# Walking a Minibinder Across a YraN Family Protein

The target was a YraN family protein from Bifidobacterium, and the sequence used may be only one domain of it. The binder was a minibinder of 74 residues. Nothing here was measured: the structures are models, and the binding effects are predictions obtained by scoring those modelled interfaces.

Target sequence: MSFSSESSESSDGFRAAIRRDPNRPGADAPADGAGASTSPGTGFADPRLGRRDLGILGESLACDLLVDRGWRVIERNWRSRHGELDIIALDDDGYLVFVEVKTRRSTRFGTPAEAVTPRKQRHLRLASCEWLAEGRLGRTHHHGIRFDVMSITVSGGLPRATLLRGAF

Starting binder sequence: MIRRTIEITLQGQPVPVLIEQANEDSPILILTAHLPDGEEVYIRIRKKNRDGDLERIGNTVRDILQILADMDAQ

The target site combined a greasy strip with charged edges. C129, L132 and A133 on a target helix, with I145 and F147 on neighboring strands, formed the strip. Target R122, R125 and R139 supplied positive charge, and target E134 supplied negative charge. The starting binder laid its helix 1 along the strip, while its strand 4 and the following loop reached A133, E134 and R139. Each candidate below was built on the running best and compared with it.

## Along the binder's helix

The first candidate carried one mutation, L68→V, on helix 1. L68 had rested against target C129. Here is what L68→V was predicted to do to this binder: it lowered affinity, so the starting design stayed the running best. In the shifted pose, V68 only grazed target F3, and R56 lost its contact with target R139. Valine is shorter than leucine, which may have left the greasy strip less well covered.

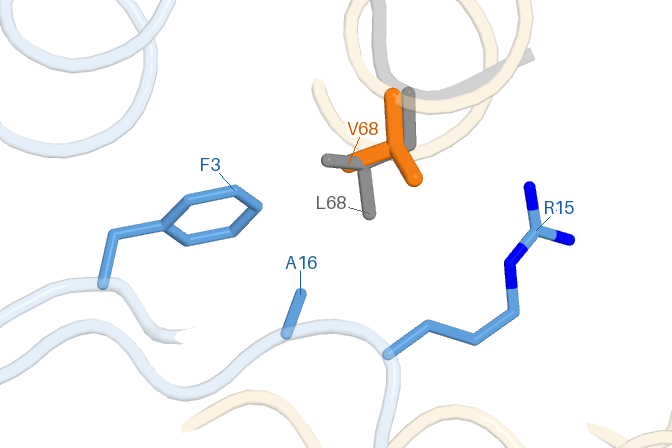
L68→V near target F3, R15 and A16, with the old side chain in gray, the new one in orange and the target's residues in blue. Dashes in these pictures mark polar contacts in a single prediction; the text goes by what most predictions agree on, which may be fewer bonds.

The next candidate combined E40→P on strand 4 with I64→V and L68→N on helix 1. E40 had no lasting contact with the target, I64 nestled among F3, C129, L132 and A133, and L68 sat on C129. Carrying all three, the binder was probably a far weaker one than the running best, and it was dropped. V64 kept only C129, N68 merely brushed it, and I45 on strand 4 lost A133. Placing polar asparagine against a greasy surface is a plausible part of the cost, but the three mutations were not separated.

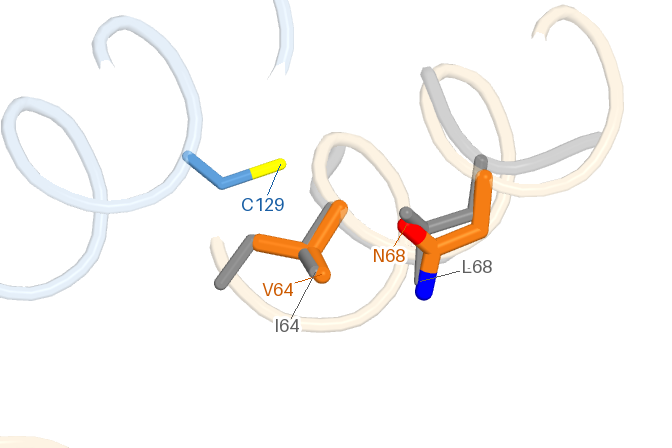
I64→V and L68→N beside target C129.

The third candidate joined D51→P in the loop after strand 4 with I67→L and D70→E on helix 1. D51 had formed a salt bridge with target R139, I67 had packed among R125, C129, I145 and F147, and D70 had just brushed R125. According to the prediction, this variant bound the target worse than the running best, which was kept. E70 gained a salt bridge with R125 and L67 still filled the greasy strip, but P51 touched nothing. Proline has no charge to offer R139, so the lost salt bridge may have mattered, though the mutations came as a group.

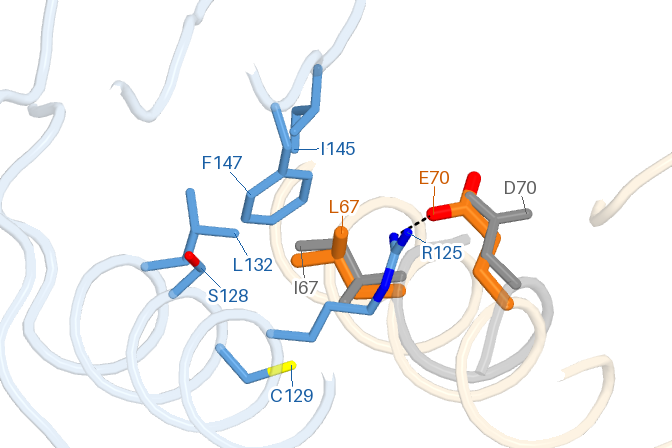
I67→L and D70→E, with target R125, S128, C129, L132, I145 and F147.

## Strand 4 and its neighbors

Attention moved to strand 4, with E40→K alone. E40 still made no lasting contact. With E40→K adopted, the target was predicted to be held more tightly, and this candidate became the running best. The pose shifted, and K40 formed a backbone-to-backbone hydrogen bond with target D21. Lysine's side chain took no part in that bond, so the contacts do not fully explain the gain.

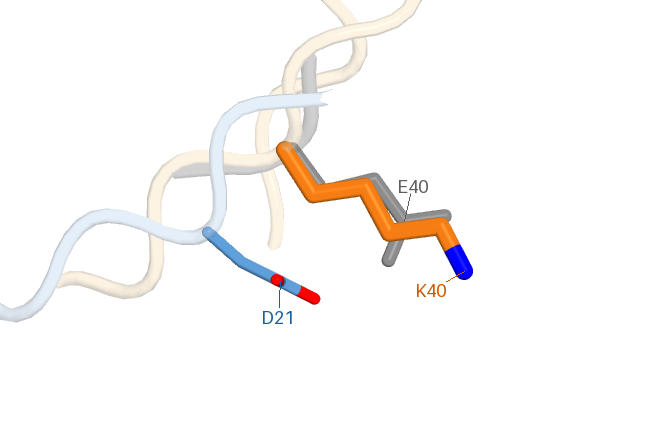
E40→K beside target D21.

Built on that design, the next candidate carried D37→L, E39→S and K40→Y. D37 had formed a salt bridge with target R24. E39 had formed one with R20 while resting on P22, and K40 held its backbone bond to D21. Given these three mutations, the binder would likely bind the target worse, so K40 and its neighbors were retained. Y40 kept the backbone bond, but L37 touched nothing and S39 only skimmed R20 and D21. Farther along the strand, I45 moved onto target F14 and A16, and R46 left A133 and E134 for R15. Removing two acids that faced arginines may have weakened the grip here, although no single mutation can be blamed.

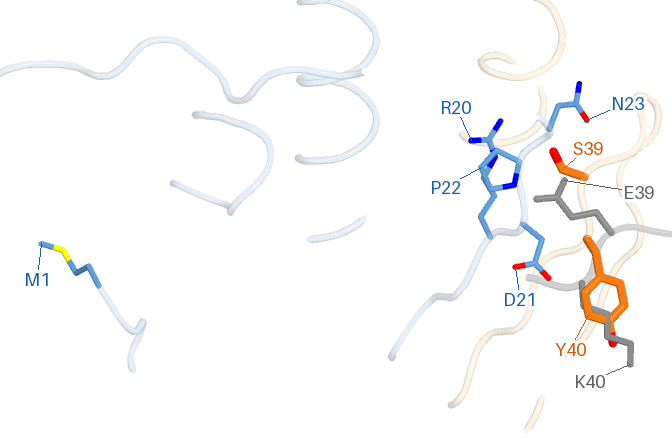
E39→S and K40→Y, near target M1, R20, D21, P22 and N23.

Another trio followed: R46→Q on strand 4, with D63→Y and A73→I on helix 1. R46 had paired with target E134 through a salt bridge and with A133 through its backbone. D63 had hydrogen-bonded to H142 and leaned on I145, while A73 touched nothing. Here is the predicted effect of the trio: it lowered affinity, and the running best stood. Q46 kept backbone bonding to A133 and G135 but lost the salt bridge. Y63 spread over L132, L137, H142, G144 and I145, and bonded to the backbone of H142 and G144. I73 stayed clear of the target. More contacts did not mean better predicted binding, and the contacts alone do not say which mutation was costly.

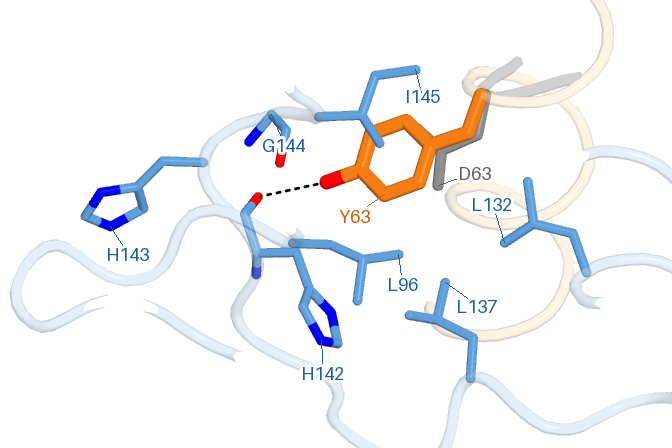
D63→Y among target L96, L132, L137, H142, H143, G144 and I145.

A single mutation, D25→K, came next, in a loop where D25 did not reach the target. Carrying it, the binder was probably about as strong as the running best, which was left unchanged. K25 did not reach the target either, which fits the flat result. Elsewhere, binder K48 came near target R136, another positive charge.

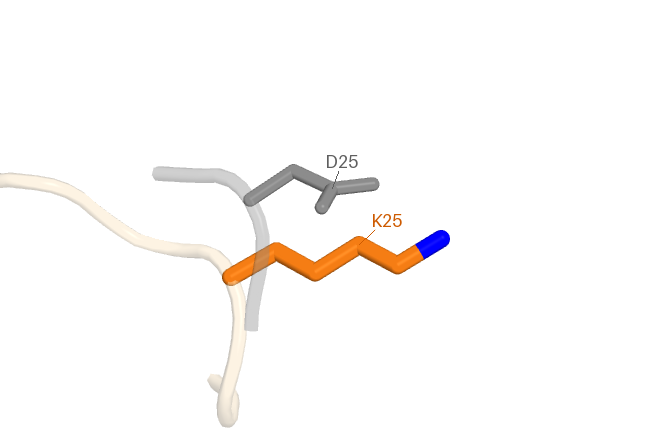
D25→K, with no target residue close enough to be drawn.

## Where the loop meets the helix

R56→L was then tried alone, near the start of helix 1. In this running best, R56 only lightly touched target G138 and R139. According to the prediction, the R56→L variant bound the target far worse than the running best, and it was set aside. The model gave no pose for L56 that could be trusted, so its contacts cannot explain the drop.

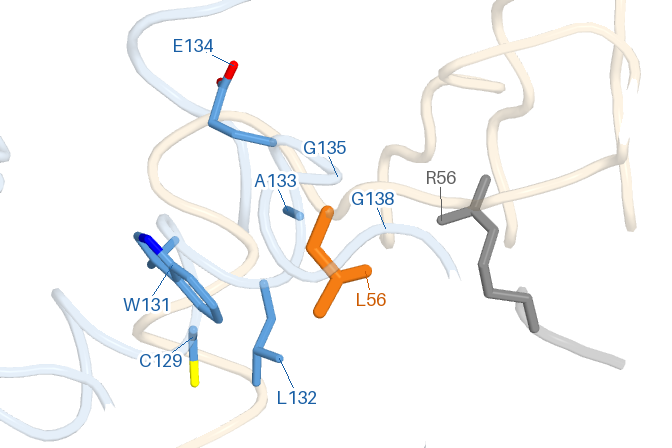
R56→L laid onto the earlier design's pose, with target C129, W131, L132, A133, E134, G135 and G138.

The following candidate combined A22→K and D25→K, in loops away from the interface, with R50→F in the loop after strand 4. None of the three original residues made a lasting contact. With these mutations adopted, the target was predicted to be held far more tightly, and all three were carried forward. F50 settled against target A133, E134 and G135. Beside it, N49 hydrogen-bonded to the backbone of E134, and D53 formed a salt bridge with R139, while R46 lost its contacts with A133 and E134. K22 and K25 touched nothing. The broad aromatic ring of F50 is the likeliest source of the gain, especially as D25→K alone had changed little earlier, but A22→K was never tested by itself.

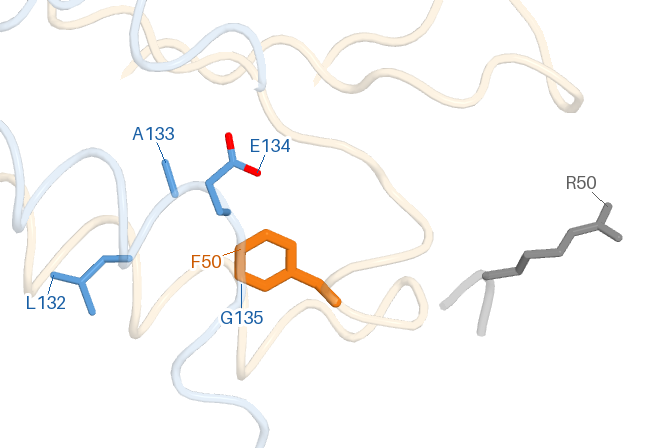
R50→F against target L132, A133, E134 and G135.

On this new running best, V41→I and R46→K on strand 4 were combined with R56→L on helix 1. V41 and R46 made no lasting contact. R56 now hydrogen-bonded to the backbone of target G138 and packed against G138 and R139, despite sharing R139's positive charge. Given this trio, the binder would likely bind the target about equally well, so the running best was kept. I41 grazed I18, K46 grazed E6, and L56 still covered R139. Losing the hydrogen bond while also removing a like charge may have roughly balanced out.

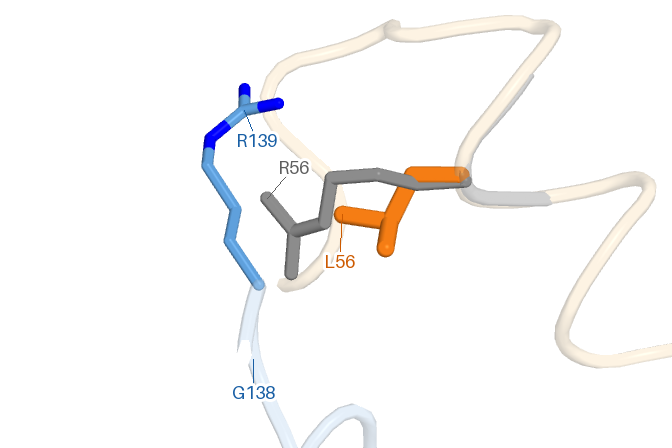
R56→L near target G138 and R139, with the old binder laid onto the new pose.

A related trio kept V41→I and R56→L but added D70→E on helix 1. V41 was idle, R56 made the contacts just described, and D70 only skimmed target R125. Here is what the set was predicted to do: it kept affinity about unchanged, and nothing was carried forward. L56 again lay on R139 and I41 stayed idle, while E70 formed a salt bridge with R125. That extra charge pairing brought no visible net gain, and the contacts do not show why.

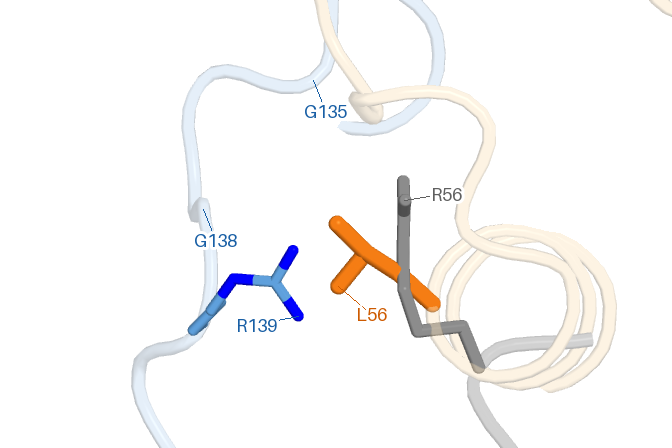
R56→L near target G135, G138 and R139.

## The strand, the loop and the helix's far side

The next candidate joined I43→F and R46→E on strand 4 with F50→V in the loop. I43 rested on target I18, R46 was idle, and F50 covered A133, E134 and G135. Carrying these mutations, the binder was probably a far weaker one than the running best, and F50 was retained. F43 stayed on I18, but V50 touched nothing, N49 lost E134, and I45 left A133 for F14 and A16. E46 made a backbone bond to R15, and E39 gained a salt bridge with R24. Valine is much smaller than phenylalanine, so losing the ring at position 50 is a reasonable suspect, though not an isolated one.

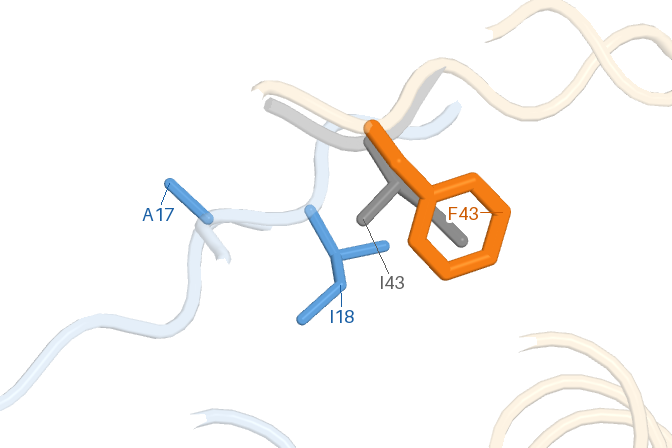
I43→F beside target A17 and I18.

Y42→Q, on strand 4, was tested alone. Y42 had only a light touch on target I18. According to the prediction, the Y42→Q variant bound the target about as well as the running best, which did not change. Q42 lightly touched A17 and I18, so little had been lost or gained.

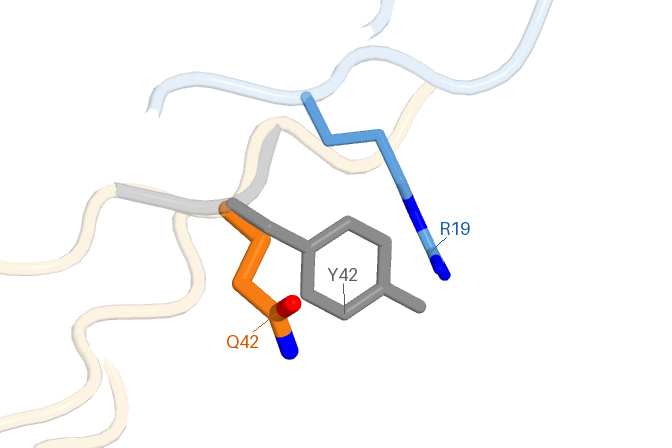
Y42→Q near target R19.

D53→E, in the loop before helix 1, was another single mutation. D53 had formed a salt bridge with target R139. With D53→E adopted, the target was predicted to be held about equally tightly, and D53 stayed. E53 kept the salt bridge, as expected of a side chain with the same charge.

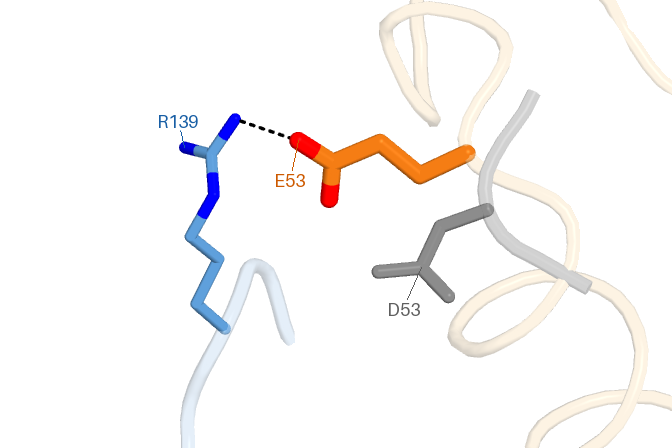
D53→E opposite target R139.

E39→K returned to strand 4, where E39 no longer made a lasting contact. Given this mutation, the binder would likely bind the target about the same, and E39 was kept. K39 rested against target M1, but the pose shifted and I43 lost I18, a trade that may have evened out.

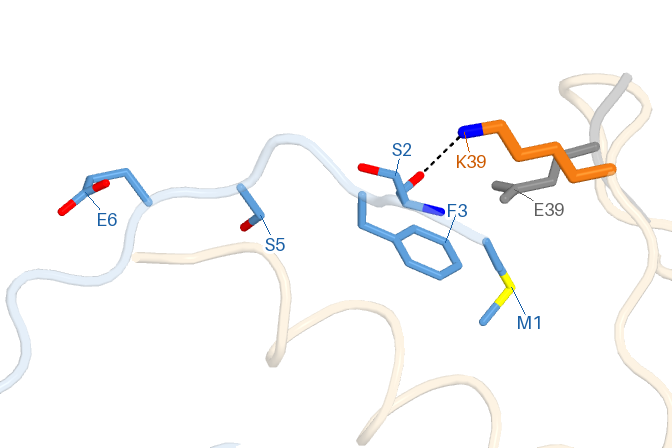
E39→K near target M1, S2, F3, S5 and E6.

The last candidate combined E39→Y on strand 4, D63→K on helix 1 and Q74→W at the binder's end. E39 was idle, D63 hydrogen-bonded to target H142 and leaned on I145, and Q74 just brushed R125. Here is the predicted effect: the trio lowered affinity, and the running best was kept. K63 still leaned on I145 but lost the bond to H142, while Y39 and W74 found no lasting contact. I43 also lost I18. The missing hydrogen bond may have contributed, though the mutations were not separated.

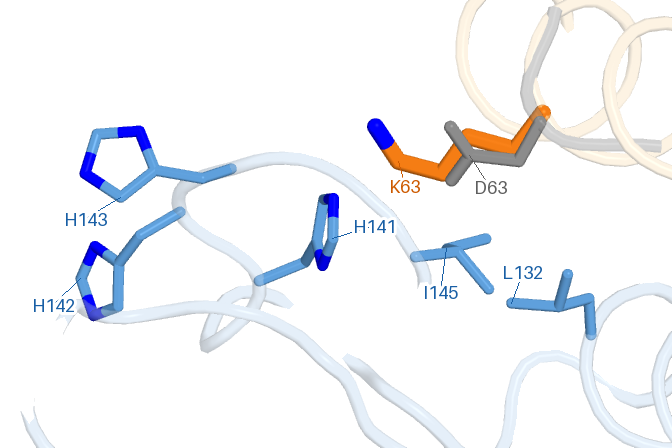
D63→K near target L132, H141, H142, H143 and I145.

## The finished interface

The best design overall was therefore the start plus E40→K, A22→K, D25→K and R50→F, with predicted binding far better than the starting design's.

Final binder sequence: MIRRTIEITLQGQPVPVLIEQKNEKSPILILTAHLPDGEKVYIRIRKKNFDGDLERIGNTVRDILQILADMDAQ

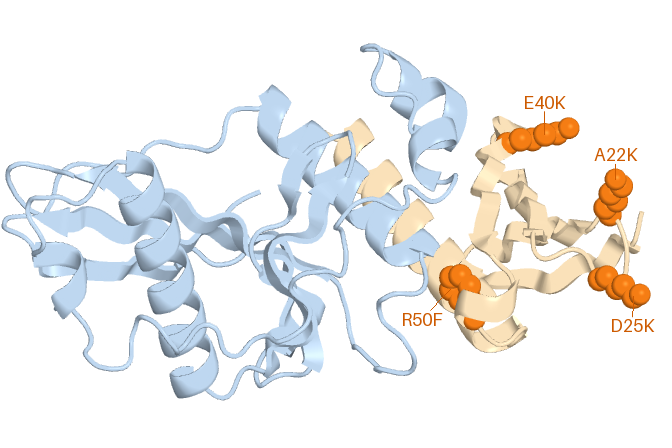
The whole final complex, with the target in pale blue, the binder in pale orange and the side chains that differ from the start as orange spheres.

The predictions favor a greasy helix against target C129, L132, A133 and I145. Binder I64, I67 and L68 filled that role, with M71 extending it toward R122, R125 and L126. Shortening L68 to valine was costly by itself. Changes at 64 and 67 appeared only in weaker groups, so their own cost is unknown.

At position 50, the predictions favor a broad aromatic side chain over target A133, E134 and G135: the group that brought phenylalanine in did far better, and the group that replaced it with valine did far worse. Beside it, acids at 51 and 53 suit target R139. Glutamate served as well as aspartate at 53, while proline at 51 came in a weaker group.

Aspartate at 63 is worth keeping for target H142, since both groups that replaced it, with tyrosine or lysine, fared worse. Position 56 depended on its surroundings: leucine was very costly before F50 arrived, yet tolerated afterward within two groups. Lysine at 40 was favored over glutamate, for reasons the contacts leave open. Positions 25, 39 and 42 tolerated the single changes tried, so they offer room for other needs. What to avoid, on these predictions, is trimming or adding polarity to the helix's greasy face, giving up the ring at 50, or counting new contacts as proof of a better binder.